Designing an antibody against a Mutator family transposase

A phenylalanine sits on a helix of this target, in a stretch otherwise rich in charged side chains. The protein is a Mutator family transposase from Hyphomicrobiales, possibly just one domain of it, and the binder is an antibody Fv. Every structure here is a prediction, and every effect on binding is computed from those models, not measured.

Target: MDKDVAIAILSLAKSTDDIIGKLYTEIERIVDKNLKAQFDKAVGDLMGTIARDLIFPIEKFYPDLTIDDQPNQARP

Starting design: VH: EVQLVESGGGLVQPGGSLRLSCAASGFTFDDYLMHWVRQAPGKGLEWVASIFLEYELTYYADSVKGRFTISADTSKNTAYLQMNSLRAEDTAVYYCARSDFYKGFDYWGQGTLVTVSS VL: DIQMTQSPSSLSASVGDRVTITCRASQSIVFRVAWYQQKPGKAPKLLIYSARLLQSGVPSRFSGSRSGTDFTLTISSLQPEDFATYYCQQYRSWPWTFGQGTKVEIK

Computed backbone of the complex, before any changes:
């Protein structure tokens, strides 16, 4: 995997937090407690998949992409 | 039920070494991140090191890089912190903690005290 | 490194008071904030994750909120068992970092 491709995928994977944050905001409006919990769990599983299957594999290939000298460097 | 139990703390001279253990039970060890977090007497919490065993990924605070090594043994369901070249500022209670991929530290051990003193 | 600036460093309040503790992140962490309670001689306990989600078993008087990079822990009606030190923590970027803590003293 070329490093510029790894950087691009990592950046996009970490940026999913912006959408996930909006999902959490709308899920909070669900009145049915069981359905809210189901959706909160689904979002948590999604975050787990992004971390395990996209972010951590890239960090294994390129450990220097976890260095904090990059502004707004995210981890899942 | 999830449990984390630390051991291996004690009194050590500057420049010495200690190995801490964190025995875990109640979960699939290699599906989580394992962490060491320390707290100096009367002070706040400081993250020290993390391991994600599935990809053999390790992360360290700058204050301990090159001196501390985090590791794990899935056959014993145990995480370790090897602490070398210890300094007075390493004096703290050391907690082991677990996280998944979307929460902070959801389970903590009771802590083990490390005192680095002449 | 992302600094978490927590305020106040300490406060005194009476049982039944509404208590608010704030953290400000030096950079965007989106929603990746956790709040912990720590009683003397004990390990920290997770209260809130993802800025507002309540950990299982935590009383509903605890709540969290986010406005940009400002994060708030609120105790709606302080109870005697809430005497403790509270920490915020970001888990967006390595190294993961904590606020300096807020000691809540009853009365």
């Amino acid at each position: 995997m070329d490093k510029d491709v790894a950087i691009a995928i990592l950046s996009l994977a970490k940026s999913t937090d912006d959408i996930i944050g909006k999902l959490y905001t709308e899920i909070e409006r669900i009145v049915d407690k069981n359905l809210k919990a189901q959706f909160d769990k689904a979002v948590g599983d999604l975050m787990g998949t992004i971390a395990r299957d996209l972010i951590f594999p890239i960090e294994k290939f390129y450990p220097d992409l976890t260095i904090d000298d990059q502004p707004n460097q995210a981890r899942p | 039920e999830v449990q984390l139990v630390e051991s291996g703390g004690g009194l050590v001279q500057p420049g010495g070494s200690l190995r801490l253990s964190c025995a875990a039970s109640g979960f699939t060890f290699d599906d989580y991140l394992m962490h060491w977090v320390r707290q100096a007497p009367g002070k706040g919490l400081e993250w020290v090191a993390s391991i994600f065993l599935e990809y053999e990924l390790t992360y360290y605070a700058d204050s301990v890089k090159g001196r501390f090594t985090i590791s794990a043994d899935t056959s014993k369901n145990t995480a370790y912190l090897q602490m070398n070249s210890l300094r007075a500022e390493d004096t703290a209670v050391y907690y082991c903690a677990r996280s998944d991929f979307y929460k902070g530290f959801d389970y903590w051990g009771q802590g083990t005290l490390v005192t680095v003193s002449s | 490194d992302i600094q978490m600036t927590q305020s106040p460093s300490s406060l005194s309040a009476s049982v039944g008071d509404r208590v608010t503790i704030t953290c400000r992140a030096s950079q965007s962490i989106v929603f990746r904030v956790a709040w912990y309670q720590q009683k003397p001689g004990k390990a920290p306990k997770l209260l809130i994750y993802s800025a507002r989600l309540l950990q299982s078993g935590v009383p509903s008087r605890f709540s969290g909120s986010r406005s940009g990079t400002d994060f708030t822990l609120t105790i709606s009606s302080l109870q005697p068992e809430d005497f403790a030190t509270y920490y915020c923590q970001q888990y967006r970027s390595w190294p993961w970092t904590f606020g300096q803590g807020t000691k809540v003293e009853i009365k």

Binder residues carry H: for the heavy chain or L: for the light chain, numbered sequentially along each, and target residues have no prefix. The phenylalanine is F56. In the starting model, heavy-chain loops gather around it, while the light chain lies across D17 and Y24. Each candidate is made from the working design, the best so far, and compared with it.

The first candidate changes F to L at position H:101 and W to D at position L:94. Predicted affinity is about the same. In CDR-H3, leucine covers G48, A51, R52 and F56 just as phenylalanine does, which suggests that a nonpolar side chain need not be aromatic here. In CDR-L3, the aspartate, like the tryptophan, only grazes the target. Neither edit is kept.

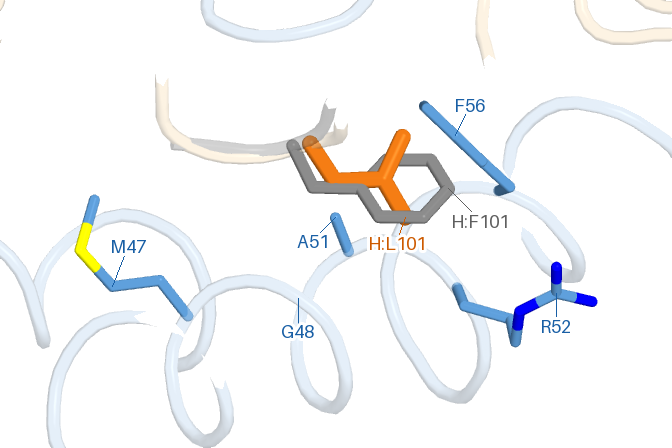
F to L at position H:101 near G48, A51, R52 and F56, with the old side chain gray, the new one orange and target residues blue. The close-ups each come from a single predicted structure, whose polar contacts are dashed; the description keeps to bonds found in a majority of the models.

Next come L to F at position H:57 and R to Q at position L:92, and the modelled interaction gets weaker. The new ring in CDR-H2 meets the same F56, E59 and K60 as leucine. The neutral glutamine in CDR-L3, however, gives up the arginine's salt bridge to D17 and its hydrogen bond to the K14 backbone. The lost charge is the likelier cause, though the edits are not tested apart.

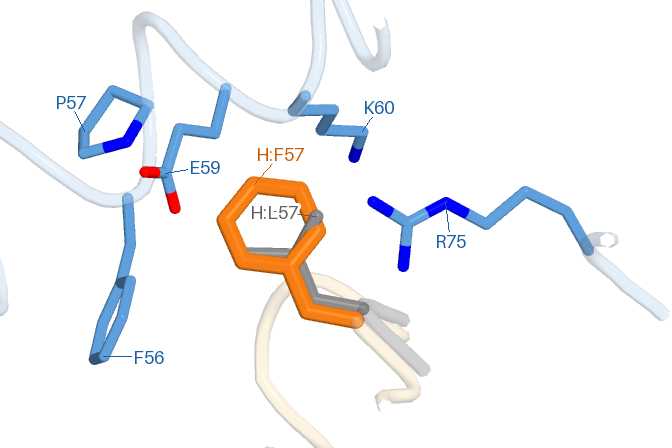
L to F at position H:57, with target F56, P57, E59 and K60.

Changing L to I at position H:33 and Y to T at position H:59 leaves predicted affinity level. Isoleucine in CDR-H1 still rests against F56. The short threonine in CDR-H2 loses the tyrosine's hydrogen bond to E59 and hardly reaches T66, and the binder settles a little differently. That hydrogen bond appears dispensable, but the working design stays as it is.

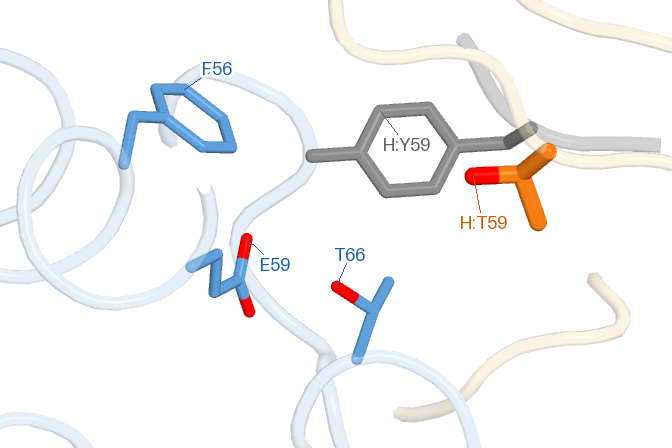
Y to T at position H:59, beside target F56, E59 and T66.

A single edit, F to L at position L:31, is computed to be unfavorable. This CDR-L1 ring spreads over D17, I20, G21, Y24 and M47, whereas leucine holds only Y24 and M47. Glycine has no side chain, so G21 leaves an open patch of helix that a broad, flat ring probably covers better than a branched chain can.

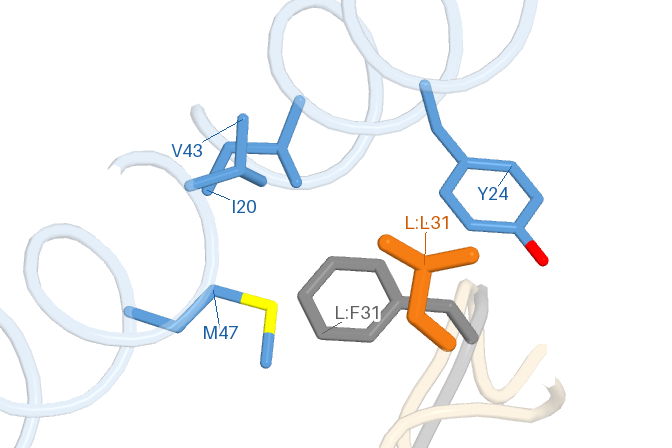
F to L at position L:31 near I20, Y24 and M47, with the old binder overlaid on the new pose.

With Y to F at position H:55 and P to L at position L:95, the modelled interaction holds steady. Without its hydroxyl, the CDR-H2 ring stays against R52, F56 and P57, but the hydrogen bond to the R52 backbone goes, as does contact with K60. The CDR-L3 leucine makes no lasting contact. Its neighbor L:W94 now leans on F56 and E59, perhaps offsetting the losses. The pair is set aside.

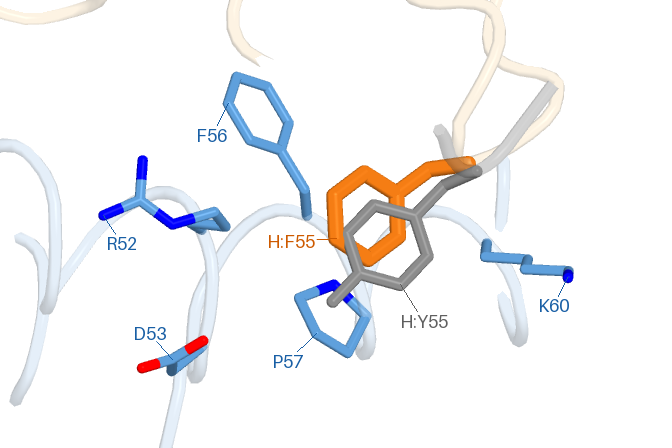
Y to F at position H:55, among target R52, F56, P57 and K60.

The following candidate makes two CDR-L1 edits, V to L at position L:30 and R to Y at position L:32. Predicted affinity decreases. Leucine touches D17 as valine does. Tyrosine hydrogen-bonds to D17 and reaches M47, but cannot replace the arginine's salt bridge. The binder also moves, and L:F31 slips off D17, so the cause is hard to assign.

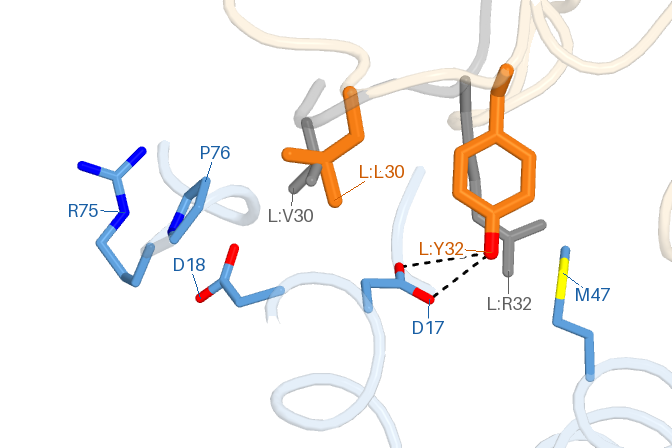
V to L at position L:30 and R to Y at position L:32, with target D17, D18 and M47.

Y to G at position H:102, together with P to Y at position L:95, weakens the modelled interaction. The CDR-H3 tyrosine lies over G44 and M47, and glycine leaves that surface largely bare. The new light-chain tyrosine only brushes T66. As the binder repositions, H:F52 leaves F56 and H:Y55 loses its bond to the R52 backbone. Removing the CDR-H3 ring plausibly contributes, though replacing the proline could also disturb the fit.

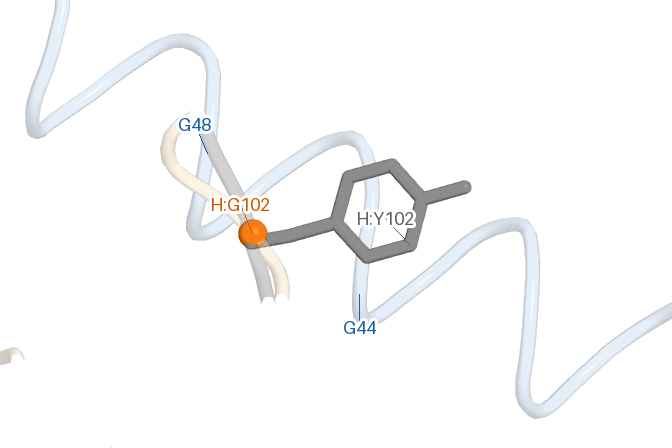
Y to G at position H:102 beside G44 and G48, with the old binder overlaid on the new pose.

Changing S to F at position L:50 makes no appreciable difference to predicted affinity. Serine in CDR-L2 touches only Y24, while the ring also reaches D17, I20 and M47. But the complex rearranges, and L:F31 surrenders D17, I20 and Y24. The two rings seem to compete for one patch, and the serine stays.

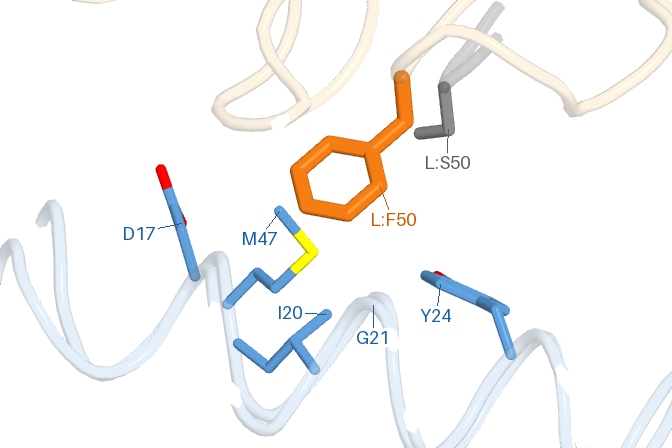
S to F at position L:50, with target D17, I20, G21, Y24 and M47.

Q to E at position L:27 is computed to be neutral. Neither side chain makes lasting contact from this part of CDR-L1, so the added negative charge has no evident partner. The edit is dropped.

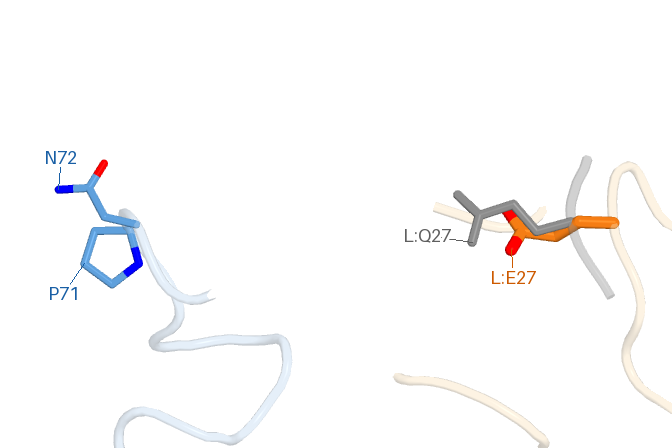
Q to E at position L:27, with target P71 and N72.

One residue along, S to Q at position L:28 leaves the modelled interaction much as it was. The longer side chain still finds no stable hold on the target, and it is not kept. The hydrogen bond from L:R92 to the K14 backbone disappears without apparent cost.

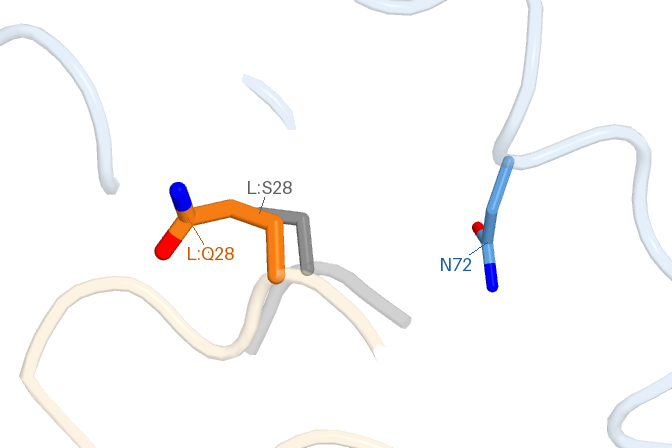
S to Q at position L:28, with target N72.

R to Y at position L:32 now returns on its own, and predicted affinity decreases. Again tyrosine offers a hydrogen bond to D17 and contact with M47 in place of a salt bridge. This edit alone is therefore enough for a computed loss, and the natural inference is that D17 prefers a positively charged partner.

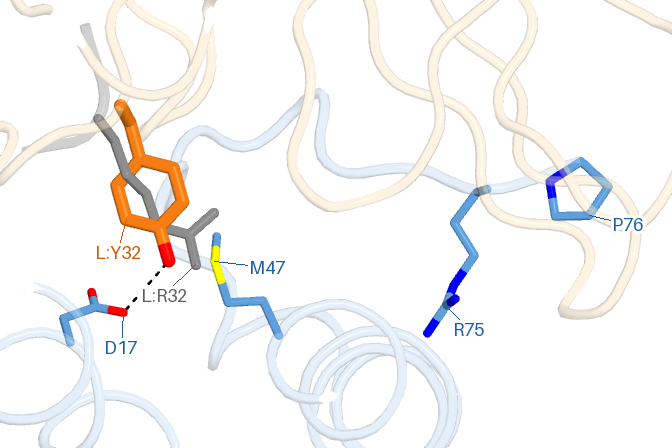
R to Y at position L:32, with target D17 and M47.

With L to I at position L:53, the modelled interaction gets stronger. Isoleucine branches closer to the backbone, and in CDR-L2 it keeps Y24 while also reaching D40, suggesting a snugger fit. Salt bridges appear from H:E56 to K60 and from L:R52 to D40, although the latter also turns up in neutral and weaker candidates and so explains little. This becomes the working design.

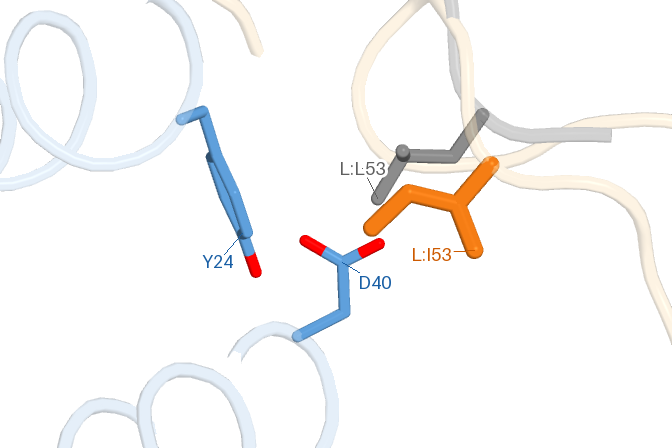
L to I at position L:53, beside target Y24 and D40.

Two CDR-L3 edits follow, S to N at position L:93 and W to R at position L:94. Predicted affinity increases. Asparagine meets D68, where serine had no regular partner. The tryptophan only skims the target, but arginine forms a salt bridge with E59 and a hydrogen bond to the T66 backbone, while its own backbone bonds to D68. A positive charge should suit this acidic corner, though the gain belongs to the pair. Both edits are carried forward.

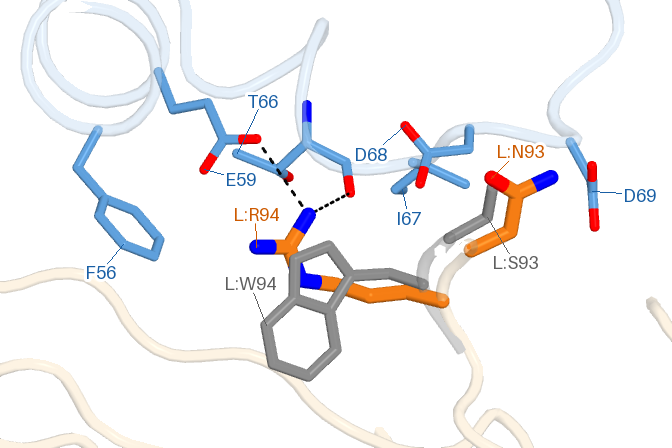
S to N at position L:93 and W to R at position L:94, with target E59, T66, I67, D68 and D69.

In CDR-H2, F to V at position H:52 plus Y to M at position H:59 is computed to be favorable. Valine keeps the contact with F56. Methionine keeps T66 but drops the hydrogen bond to E59. Elsewhere, L:R94 settles against T66 and L:R52 loses its salt bridge to E28. Slimmer side chains may leave L:R94 more room, but the contacts do not clearly explain the gain. Both edits join the working design.

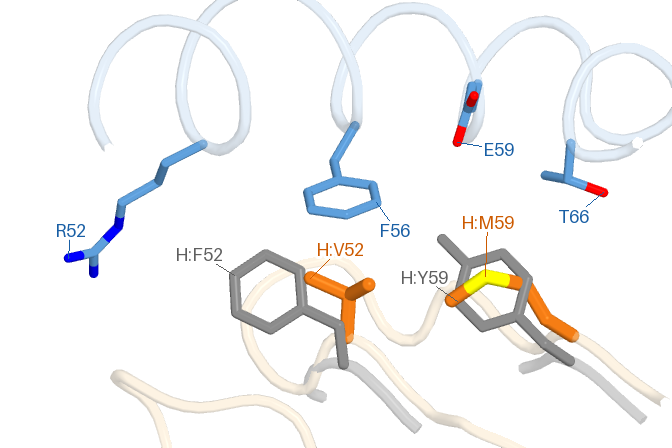
F to V at position H:52 and Y to M at position H:59, with target R52, F56, E59 and T66.

After S to T at position L:50, predicted affinity is essentially unchanged. Threonine touches Y24 as serine does, and its extra methyl group finds no new partner. L:R92 again lets go of the K14 backbone at no evident cost. Serine remains.

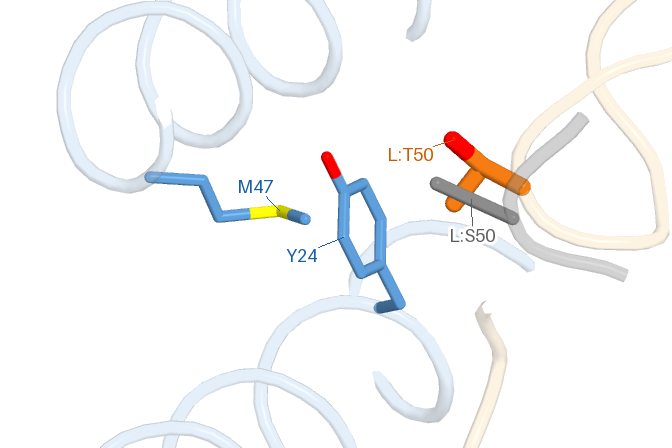
S to T at position L:50, near target Y24 and M47.

Y to F at position H:102 neither strengthens nor weakens the modelled interaction. Both rings cover G44, M47 and G48, so the hydroxyl appears unimportant. Taken with the glycine candidate, this points to the ring as the useful part. The working design keeps its tyrosine.

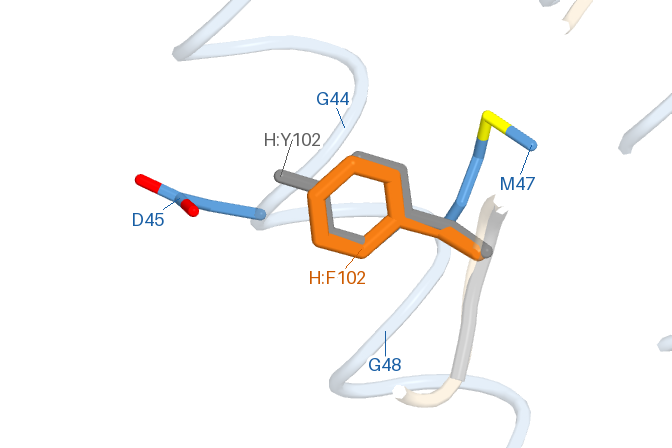
Y to F at position H:102, against target G44, M47 and G48.

Another candidate pairs D to Y at position H:31 with F to M at position L:31. Predicted affinity decreases sharply. In the working design, the CDR-H1 aspartate forms a salt bridge with target R52, while tyrosine finds no lasting contact. Methionine retains only Y24 from the broad patch under the light-chain ring. That echoes the leucine result, but the large loss cannot be divided between the two edits. Both are discarded.

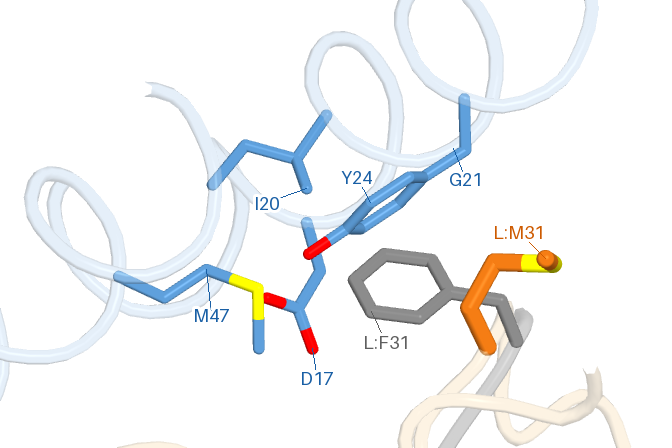
F to M at position L:31, with target D17, I20, G21, Y24 and M47.

The best design overall thus carries H:V52, H:M59, L:I53, L:N93 and L:R94. Its modelled interaction is much stronger than that of the starting design, and its interface is predicted with confidence.

Final design: VH: EVQLVESGGGLVQPGGSLRLSCAASGFTFDDYLMHWVRQAPGKGLEWVASIVLEYELTMYADSVKGRFTISADTSKNTAYLQMNSLRAEDTAVYYCARSDFYKGFDYWGQGTLVTVSS VL: DIQMTQSPSSLSASVGDRVTITCRASQSIVFRVAWYQQKPGKAPKLLIYSARILQSGVPSRFSGSRSGTDFTLTISSLQPEDFATYYCQQYRNRPWTFGQGTKVEIK

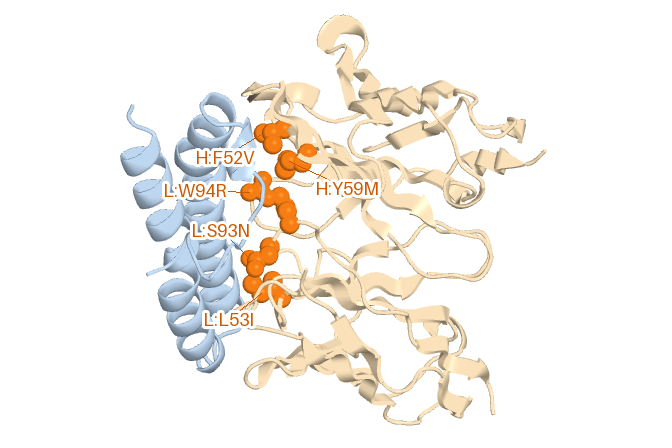
The whole final complex, with the target pale blue, the binder pale orange and side chains that differ from the start as orange spheres.

For this target, the predictions favor nonpolar cover on the exposed helix faces. That means phenylalanine at L:31 over I20, G21, Y24 and M47, an aromatic ring at H:102 over G44 and G48, and isoleucine at L:53 against Y24 and D40. F56 is surrounded by H:33, H:52, H:55, H:57 and H:101, where several nonpolar shapes seem acceptable and valine at H:52 does well alongside methionine at H:59.

Around those patches, the models favor complementary charges. Arginines at L:32 and L:92 serve D17, arginine at L:94, accompanied by L:N93, serves E59 and D68, and acidic H:31 and H:54 face target R52. The predictions argue against replacing the ring at L:31 with an aliphatic chain or neutralizing the partners of D17, and more tentatively against stripping H:102 to glycine or removing the charge at H:31. Extra bulk at L:50 and the edits tried at the outlying L:27 and L:28 bring no computed benefit.